The target is a DUF2218 domain-containing protein from Actinomycetes, possibly a single domain of it.

Target sequence (residues unprefixed): MTQQSFRQTANVTIDRPARYGKQLASHIGHKVTVDTVDNGWIAHIAGGLGSITPQASTLDLVAEGVDDASLERIKDVLERHLRKFAGELDIKVDWS

Starting antibody Fv (heavy chain H: and light chain L:, each numbered sequentially): VH: QVQLQESGPGLVAPSQSLSITCTVSGFSLTSYSVNWVRQPPGKGLEWLGMIVVNGSTIYNSALKSRLSISKDNSKSQVFLKMNSLHTDDTARYYCARLSRFGMSYWGQGTTLTVSS VL: DIVLTQSPASLSASVGETVTITCRASGNVDDLLAWYQQKQGKSPQLLVYYADRLADGVPSRFSGSGSGTQYSLKINSLQPEDFGSYYCQHDFVQPYTFGGGTKLEIK

Structure prediction before any mutation:
Amino acid sequence: MTQQSFRQTANVTIDRPARYGKQLASHIGHKVTVDTVDNGWIAHIAGGLGSITPQASTLDLVAEGVDDASLERIKDVLERHLRKFAGELDIKVDWS
Amino acid sequence: QVQLQESGPGLVAPSQSLSITCTVSGFSLTSYSVNWVRQPPGKGLEWLGMIVVNGSTIYNSALKSRLSISKDNSKSQVFLKMNSLHTDDTARYYCARLSRFGMSYWGQGTTLTVSS
Amino acid sequence: DIVLTQSPASLSASVGETVTITCRASGNVDDLLAWYQQKQGKSPQLLVYYADRLADGVPSRFSGSGSGTQYSLKINSLQPEDFGSYYCQHDFVQPYTFGGGTKLEIK
């Protein structure tokens, strides 16, 4: 199921993580299937999964691709829309 | 360097089965998925399906009942099988690797003619 | 499944002209749209990925644009080597699909 070589995480420090997490999931949900889970959302992108999990001071993103191409597409979708909603806020999206 | 090369039977009768092999080099099938695409003469490109790294497969919805994709990682080979051939299956068949930048690597294709 | 509809199906143009080819998606593909060029008898070659990014080695006279469900490929100052067929393709959700193609012919 999970492929460790095609999985990356970004723990984004952001004000109001739950608010931005819901906004991100709702926007993506107009385009793809997004599952609501106990503490976040899972989007189905490029054959893989993009997880959005608000924490106390971070919005945690996980990209799980079925290959390198899938992983990169999931990262792009999650990051591009979060940066758009965050506007001029000084957020850092560092994938590892 | 990254290469893909298709080989197949060339000519097959209707109702028979197709088997095409894609031999890859310069990358591992344990790291990259492979896509199959065909092109009938004078027509456009049609995505047939893919086999992902873990061996799972996805197929073109219209052709799913007749397609099977498999691979042998140790031989660096991907196999396309199509059953119950029609003359409409006459096409050039390609394998291609999807990368972060799109399908950047294509084989040169192999032509299949389905004729009585 | 997302259907990609290209327009026009064919066009004729002269060297030096500027042409635009369009691709309409039946659902939002979130900029995960690529353009390919195919010359007669050859394998397709990637021109544009992520809607507006040029692949390595592609001349700057090519440009992609669009978002959501509407995308375009523009070729400025056509050269003799630009004649051939052009295809859009998305990889936002499975199954992936190609557009029907646009044949660009010399006038």

All structures and binding effects here are computational predictions, not measurements.

## Mutant 1

L:Y50D is expected to reduce affinity sharply relative to the starting design. The CDR-L2 tyrosine lies against target R73 and D76, whereas the mutant has no reliable binding pose. Aspartate probably costs both the ring's packing surface and an unfavorable approach of negative charge to D76.

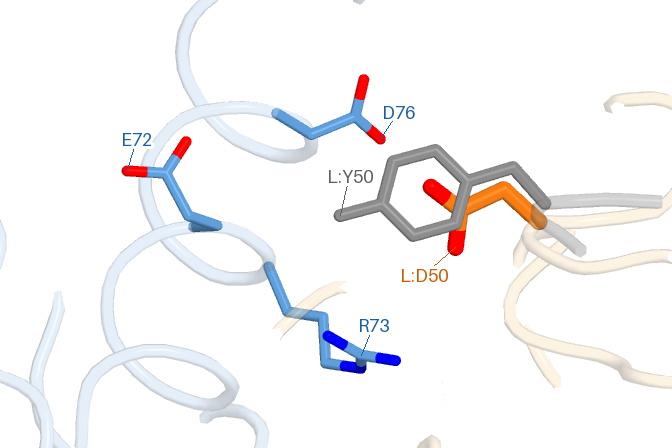
L:Y50D is overlaid on the earlier pose near E72, R73 and D76, with the old side chain gray, the new one orange and target residues blue. In every panel, a dashed line is a polar contact in that particular model; the text follows the consensus of the predictions, so the two can differ.

## Mutant 2

H:Y32F + H:S99T is expected to enhance affinity. Neither aromatic residue at H:32 in CDR-H1 touches the target consistently, and threonine in CDR-H3 keeps the serine's backbone hydrogen bond to R73. These contacts do not explain the gain. Both mutations enter the running best.

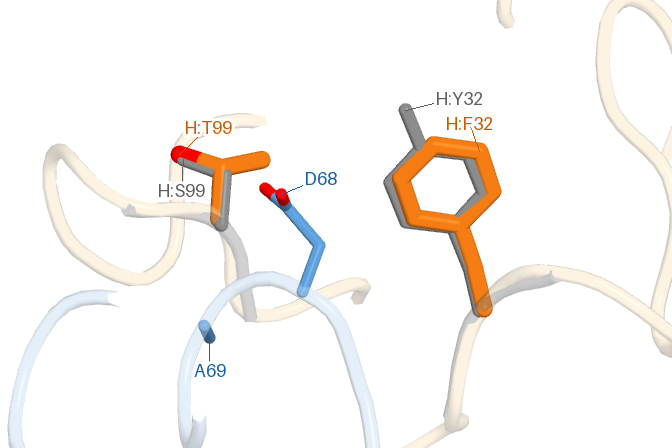
H:S99T and H:Y32F are shown with target D68 and A69.

## Mutant 3

For H:S33A + L:F92Y, a large drop in affinity is expected. H:S33 hydrogen-bonds to D67, while L:F92 in CDR-L3 nestles among K31, V32, I45 and V77. The mutant cannot be placed with confidence. Removing a hydroxyl from a polar contact could be responsible, as could adding one to a mostly hydrophobic patch.

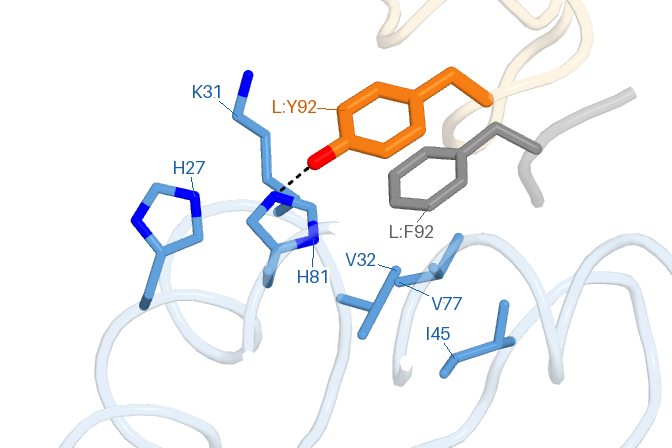
L:F92Y is shown among target K31, V32, I45 and V77.

## Mutant 4

H:F32L + L:L32F is expected to lower affinity greatly. H:F32 has no persistent target contact, but L:L32 in CDR-L1 rests against R73. No dependable pose emerges. A phenyl ring may crowd the arginine, although the heavy-chain mutation could also disturb its own loop.

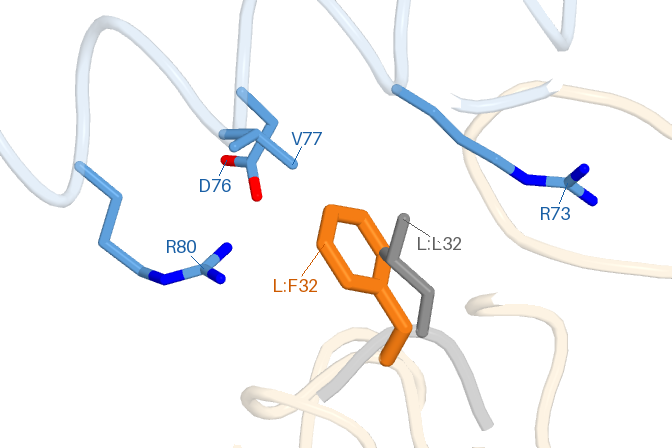
L:L32F is shown near target R73, D76, V77 and R80.

## Mutant 5

With L:V93I + L:Q94Y, affinity is expected to fall steeply. In CDR-L3, isoleucine only grazes V32 where valine made firm contact, and tyrosine meets G47 as glutamine did. Elsewhere, H:R100 loses its salt bridge to E72 and backbone hydrogen bond to R73. The added bulk may shift how the whole Fv sits.

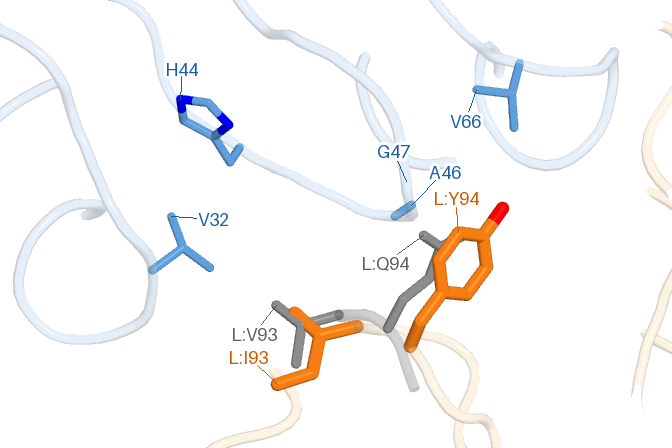
L:Q94Y and L:V93I are shown near target V32, A46 and G47.

## Mutant 6

H:G102L + L:Y50G is expected to reduce affinity severely. The mutations add bulk to a CDR-H3 glycine that just brushes R73 and strip away the ring covering R73 and D76. The pose becomes uncertain. Together with mutant 1, this suggests that the ring matters, though leucine may share the blame.

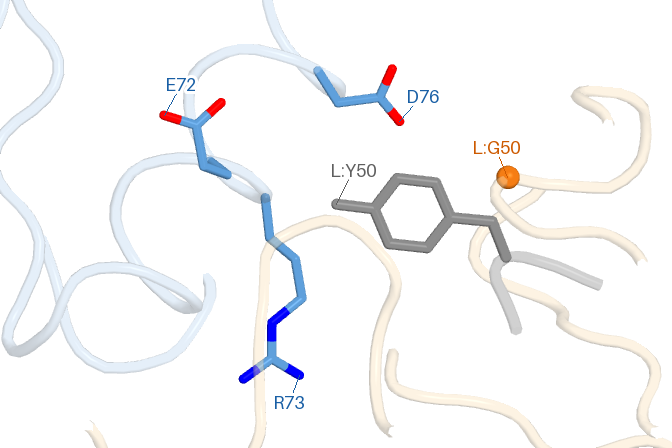
L:Y50G is shown beside target E72, R73 and D76.

## Mutant 7

Much weaker affinity is expected from H:R100K + L:F92Y. H:R100 in CDR-H3 forms a salt bridge with E72, and L:F92 occupies the patch around V32. The mutant has no trustworthy pose. Lysine preserves the charge but lacks arginine's reach and broad hydrogen-bonding head. L:F92Y again accompanies a loss, still without being tested alone.

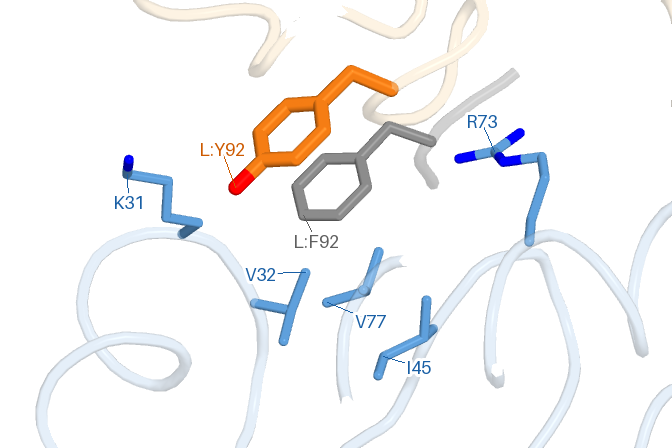
L:F92Y is shown with target K31, V32, I45, R73 and V77.

## Mutant 8

H:S33D is expected to reduce affinity by a wide margin. The CDR-H1 serine touches D67 and hydrogen-bonds to it, while aspartate leaves the complex unresolved. Replacing a hydrogen-bond donor with a carboxylate likely turns attraction into repulsion.

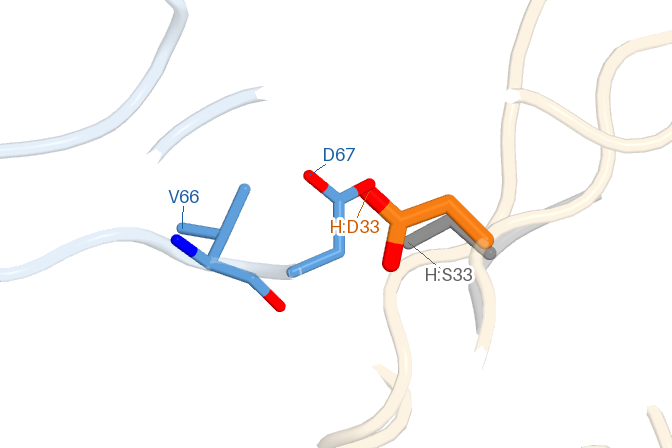
H:S33D is overlaid on the earlier pose beside target V66 and D67.

## Mutant 9

With L:F92L, affinity is expected to rise. Leucine keeps the contact with V32 and the backbone-to-backbone hydrogen bond with A46, but gives up K31, I45 and V77. H:R100 gains a salt bridge to D68, while L:D31 loses its bridge to R80. A smaller hydrophobic residue may let the Fv settle more favorably despite touching less here. L:F92L joins the running best.

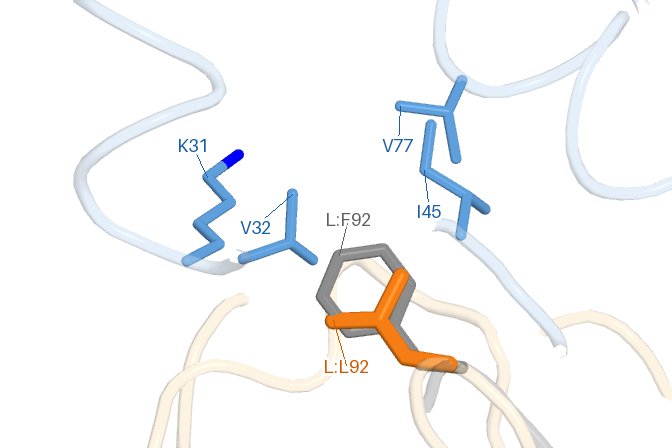
L:F92L is shown with target K31, V32, I45 and V77.

## Mutant 10

H:S33N + H:R100W is expected to cut affinity drastically. The original residues engage an acidic stretch, H:S33 at D67 and H:R100 at D68 and E72. No convincing pose remains. Tryptophan cannot form those salt bridges, and asparagine may be too large for the serine's place.

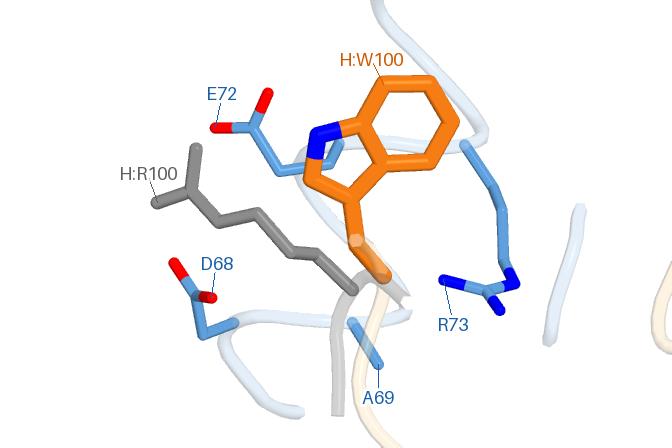
H:R100W is overlaid on the earlier pose near target D68, A69, E72 and R73.

## Mutant 11

For H:G102L + L:D30N, the expectation is far lower affinity. L:D30 in CDR-L1 forms salt bridges with K31 and R80 and hydrogen-bonds to H81, whereas H:G102 merely skims R73. The mutant's placement is unreliable. Neutralizing an aspartate in such basic surroundings is a plausible cause, but H:G102L confounds the comparison.

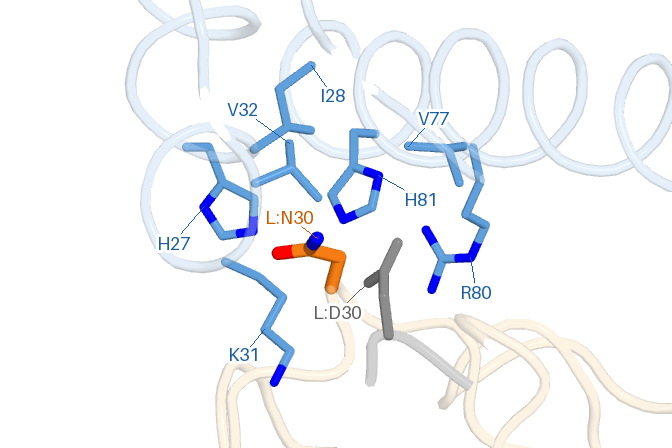
L:D30N is shown near target K31, R80 and H81.

## Mutant 12

Higher affinity is expected from H:V53P + L:D52S. Proline in CDR-H2 retains valine's contact with F6 and also reaches D67. Neither residue at L:52 in CDR-L2 steadily meets the target. H:R100 now leans against D68, L:D31 regains its R80 salt bridge, and L:Y50 hydrogen-bonds to the E72 backbone. Proline may stiffen its loop in a useful shape, though neither mutation is isolated. The running best takes both.

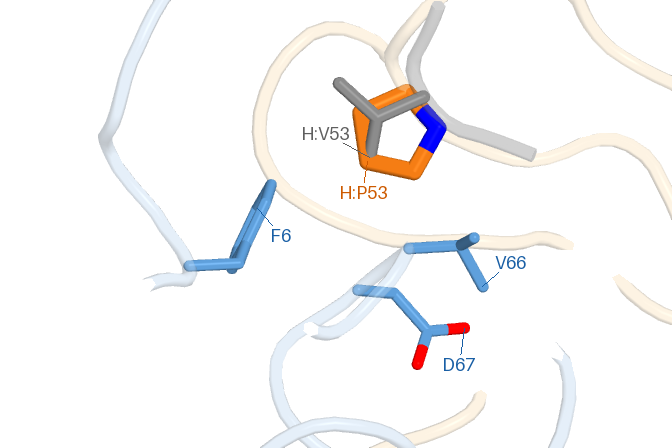
H:V53P is shown beside target F6, V66 and D67.

## Mutant 13

L:L32V + L:Y96F is expected to reduce affinity. Valine still touches R73, but phenylalanine in CDR-L3 loses the tyrosine's hydrogen bond to the A46 backbone and has no lasting target contact. The salt bridge from L:D31 to R80 also disappears. The missing hydroxyl is a likely contributor, and the shorter valine may add to the cost.

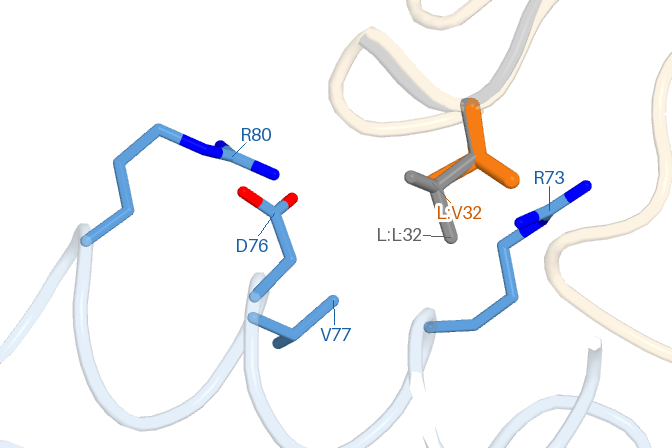
L:L32V is shown near target R73, D76, V77 and R80.

## Mutant 14

With H:R100M + L:L32D, affinity is expected to be greatly reduced. The Fv adopts a different pose. H:R100 paired with D68 and E72, but methionine lies against I28, K31 and V77. L:L32 touched R73, but aspartate bonds with H81 and K84. The altered charges probably undermine the original arrangement, and the new contacts do not appear to compensate.

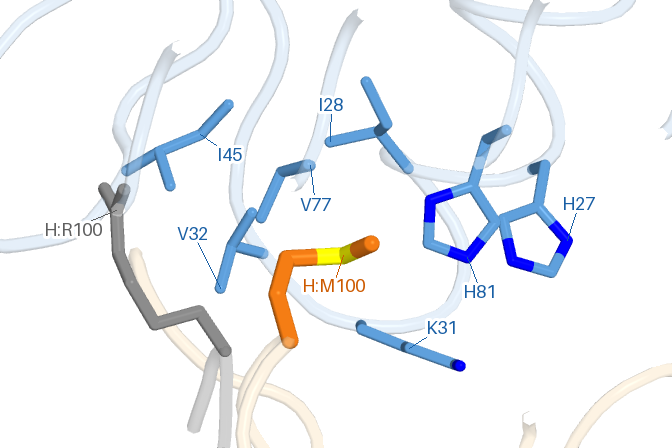
H:R100M is shown near target I28, K31 and V77, with the old binder overlaid on the new pose.

## Mutant 15

L:D31E + L:D91E is expected to leave affinity about the same. L:E91 in CDR-L3 preserves the salt bridge with R73, while L:E31 trades its predecessor's R80 salt bridge for a glancing contact. L:Y50 loses its hydrogen bonds to R73 and the E72 backbone. The longer acids seem tolerated, though the contacts do not show why these losses cost so little. The running best keeps both aspartates.

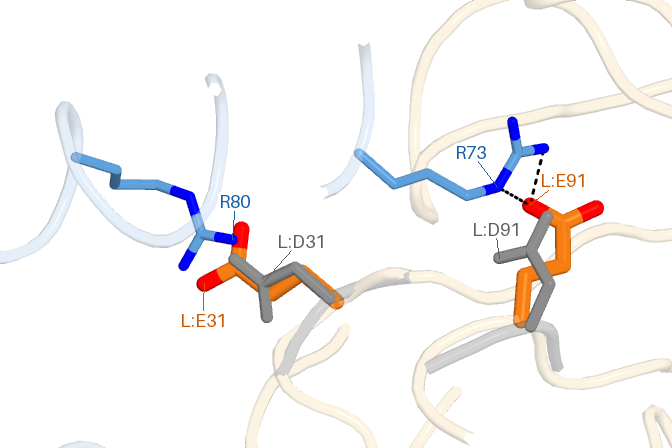
L:D91E and L:D31E are shown with target R73 and R80.

## Mutant 16

H:T99Y + L:N28W is expected to diminish affinity substantially. H:T99 by now only brushes A69, and tyrosine instead lies against D68. Tryptophan in CDR-L1 touches K31, as asparagine did. The contacts offer no clear explanation, though large rings might strain either loop.

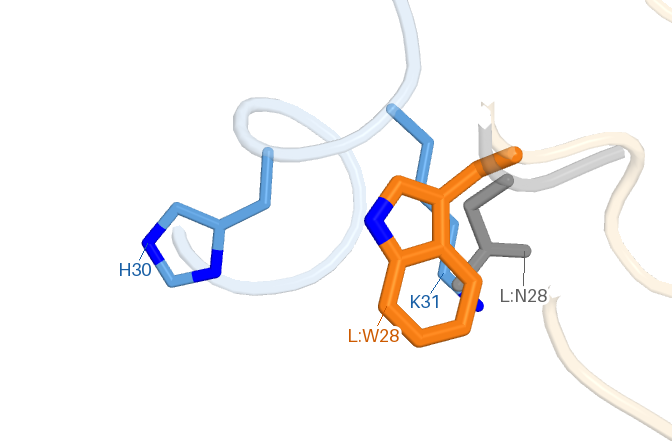
L:N28W is shown beside target H30 and K31.

## Mutant 17

For H:G102L + L:L92I, a major reduction in affinity is expected. H:L102 has only the glycine's marginal contact with R73, and L:I92 keeps the V32 contact and A46 backbone hydrogen bond. However, H:R100 disengages from D68, and L:Y50 loses its bond to the E72 backbone. Leucine may distort CDR-H3, which would fit every mutant carrying H:G102L, but isoleucine's branching could also matter.

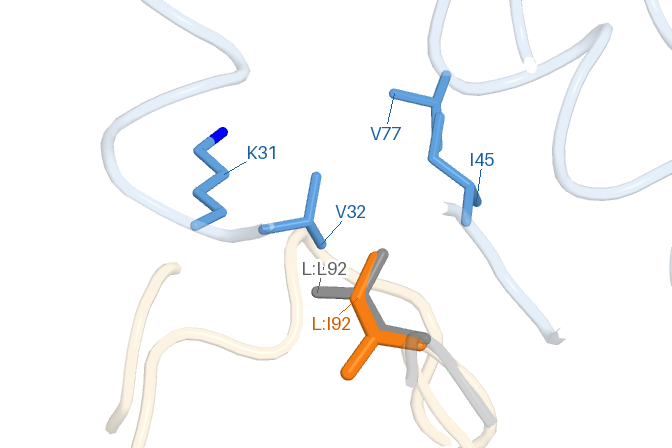
L:L92I is shown with target K31, V32, I45 and V77.

## Final design

Mutant 12 is the best overall, carrying H:Y32F + H:V53P + H:S99T + L:D52S + L:F92L. Its interface is confidently modelled, and it is expected to enhance affinity greatly over the starting design.

Final sequence: VH: QVQLQESGPGLVAPSQSLSITCTVSGFSLTSFSVNWVRQPPGKGLEWLGMIVPNGSTIYNSALKSRLSISKDNSKSQVFLKMNSLHTDDTARYYCARLTRFGMSYWGQGTTLTVSS VL: DIVLTQSPASLSASVGETVTITCRASGNVDDLLAWYQQKQGKSPQLLVYYASRLADGVPSRFSGSGSGTQYSLKINSLQPEDFGSYYCQHDLVQPYTFGGGTKLEIK

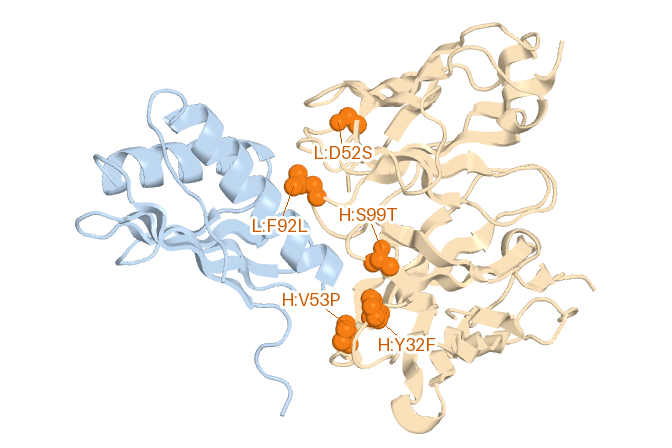
The final complex shows the target in pale blue, the binder in pale orange and the side chains that differ from the start as orange spheres.

## What the predictions favor

The predictions favor matching the target's separate charged patches. Its acidic side suits arginine at H:100, bridging D68 and E72, and a small hydrogen-bond donor at H:33, facing D67. Its basic side suits acids at L:30, for K31 and R80, and at L:91, for R73. Tyrosine at L:50 and leucine at L:32 flank R73.

Nonpolar contacts appear to work best with compact side chains: leucine at L:92 and valine at L:93 against V32, and proline at H:53 against F6. The hydroxyl of L:Y96 supplies a hydrogen bond to the A46 backbone.

The clearest mutations to avoid are aspartates at H:33 and L:50, each close to a target acid. Evidence from paired mutations also argues, less directly, against replacing H:R100, neutralizing L:D30, placing tyrosine at L:92, or adding bulk at H:102, L:32 and the tip of CDR-L3.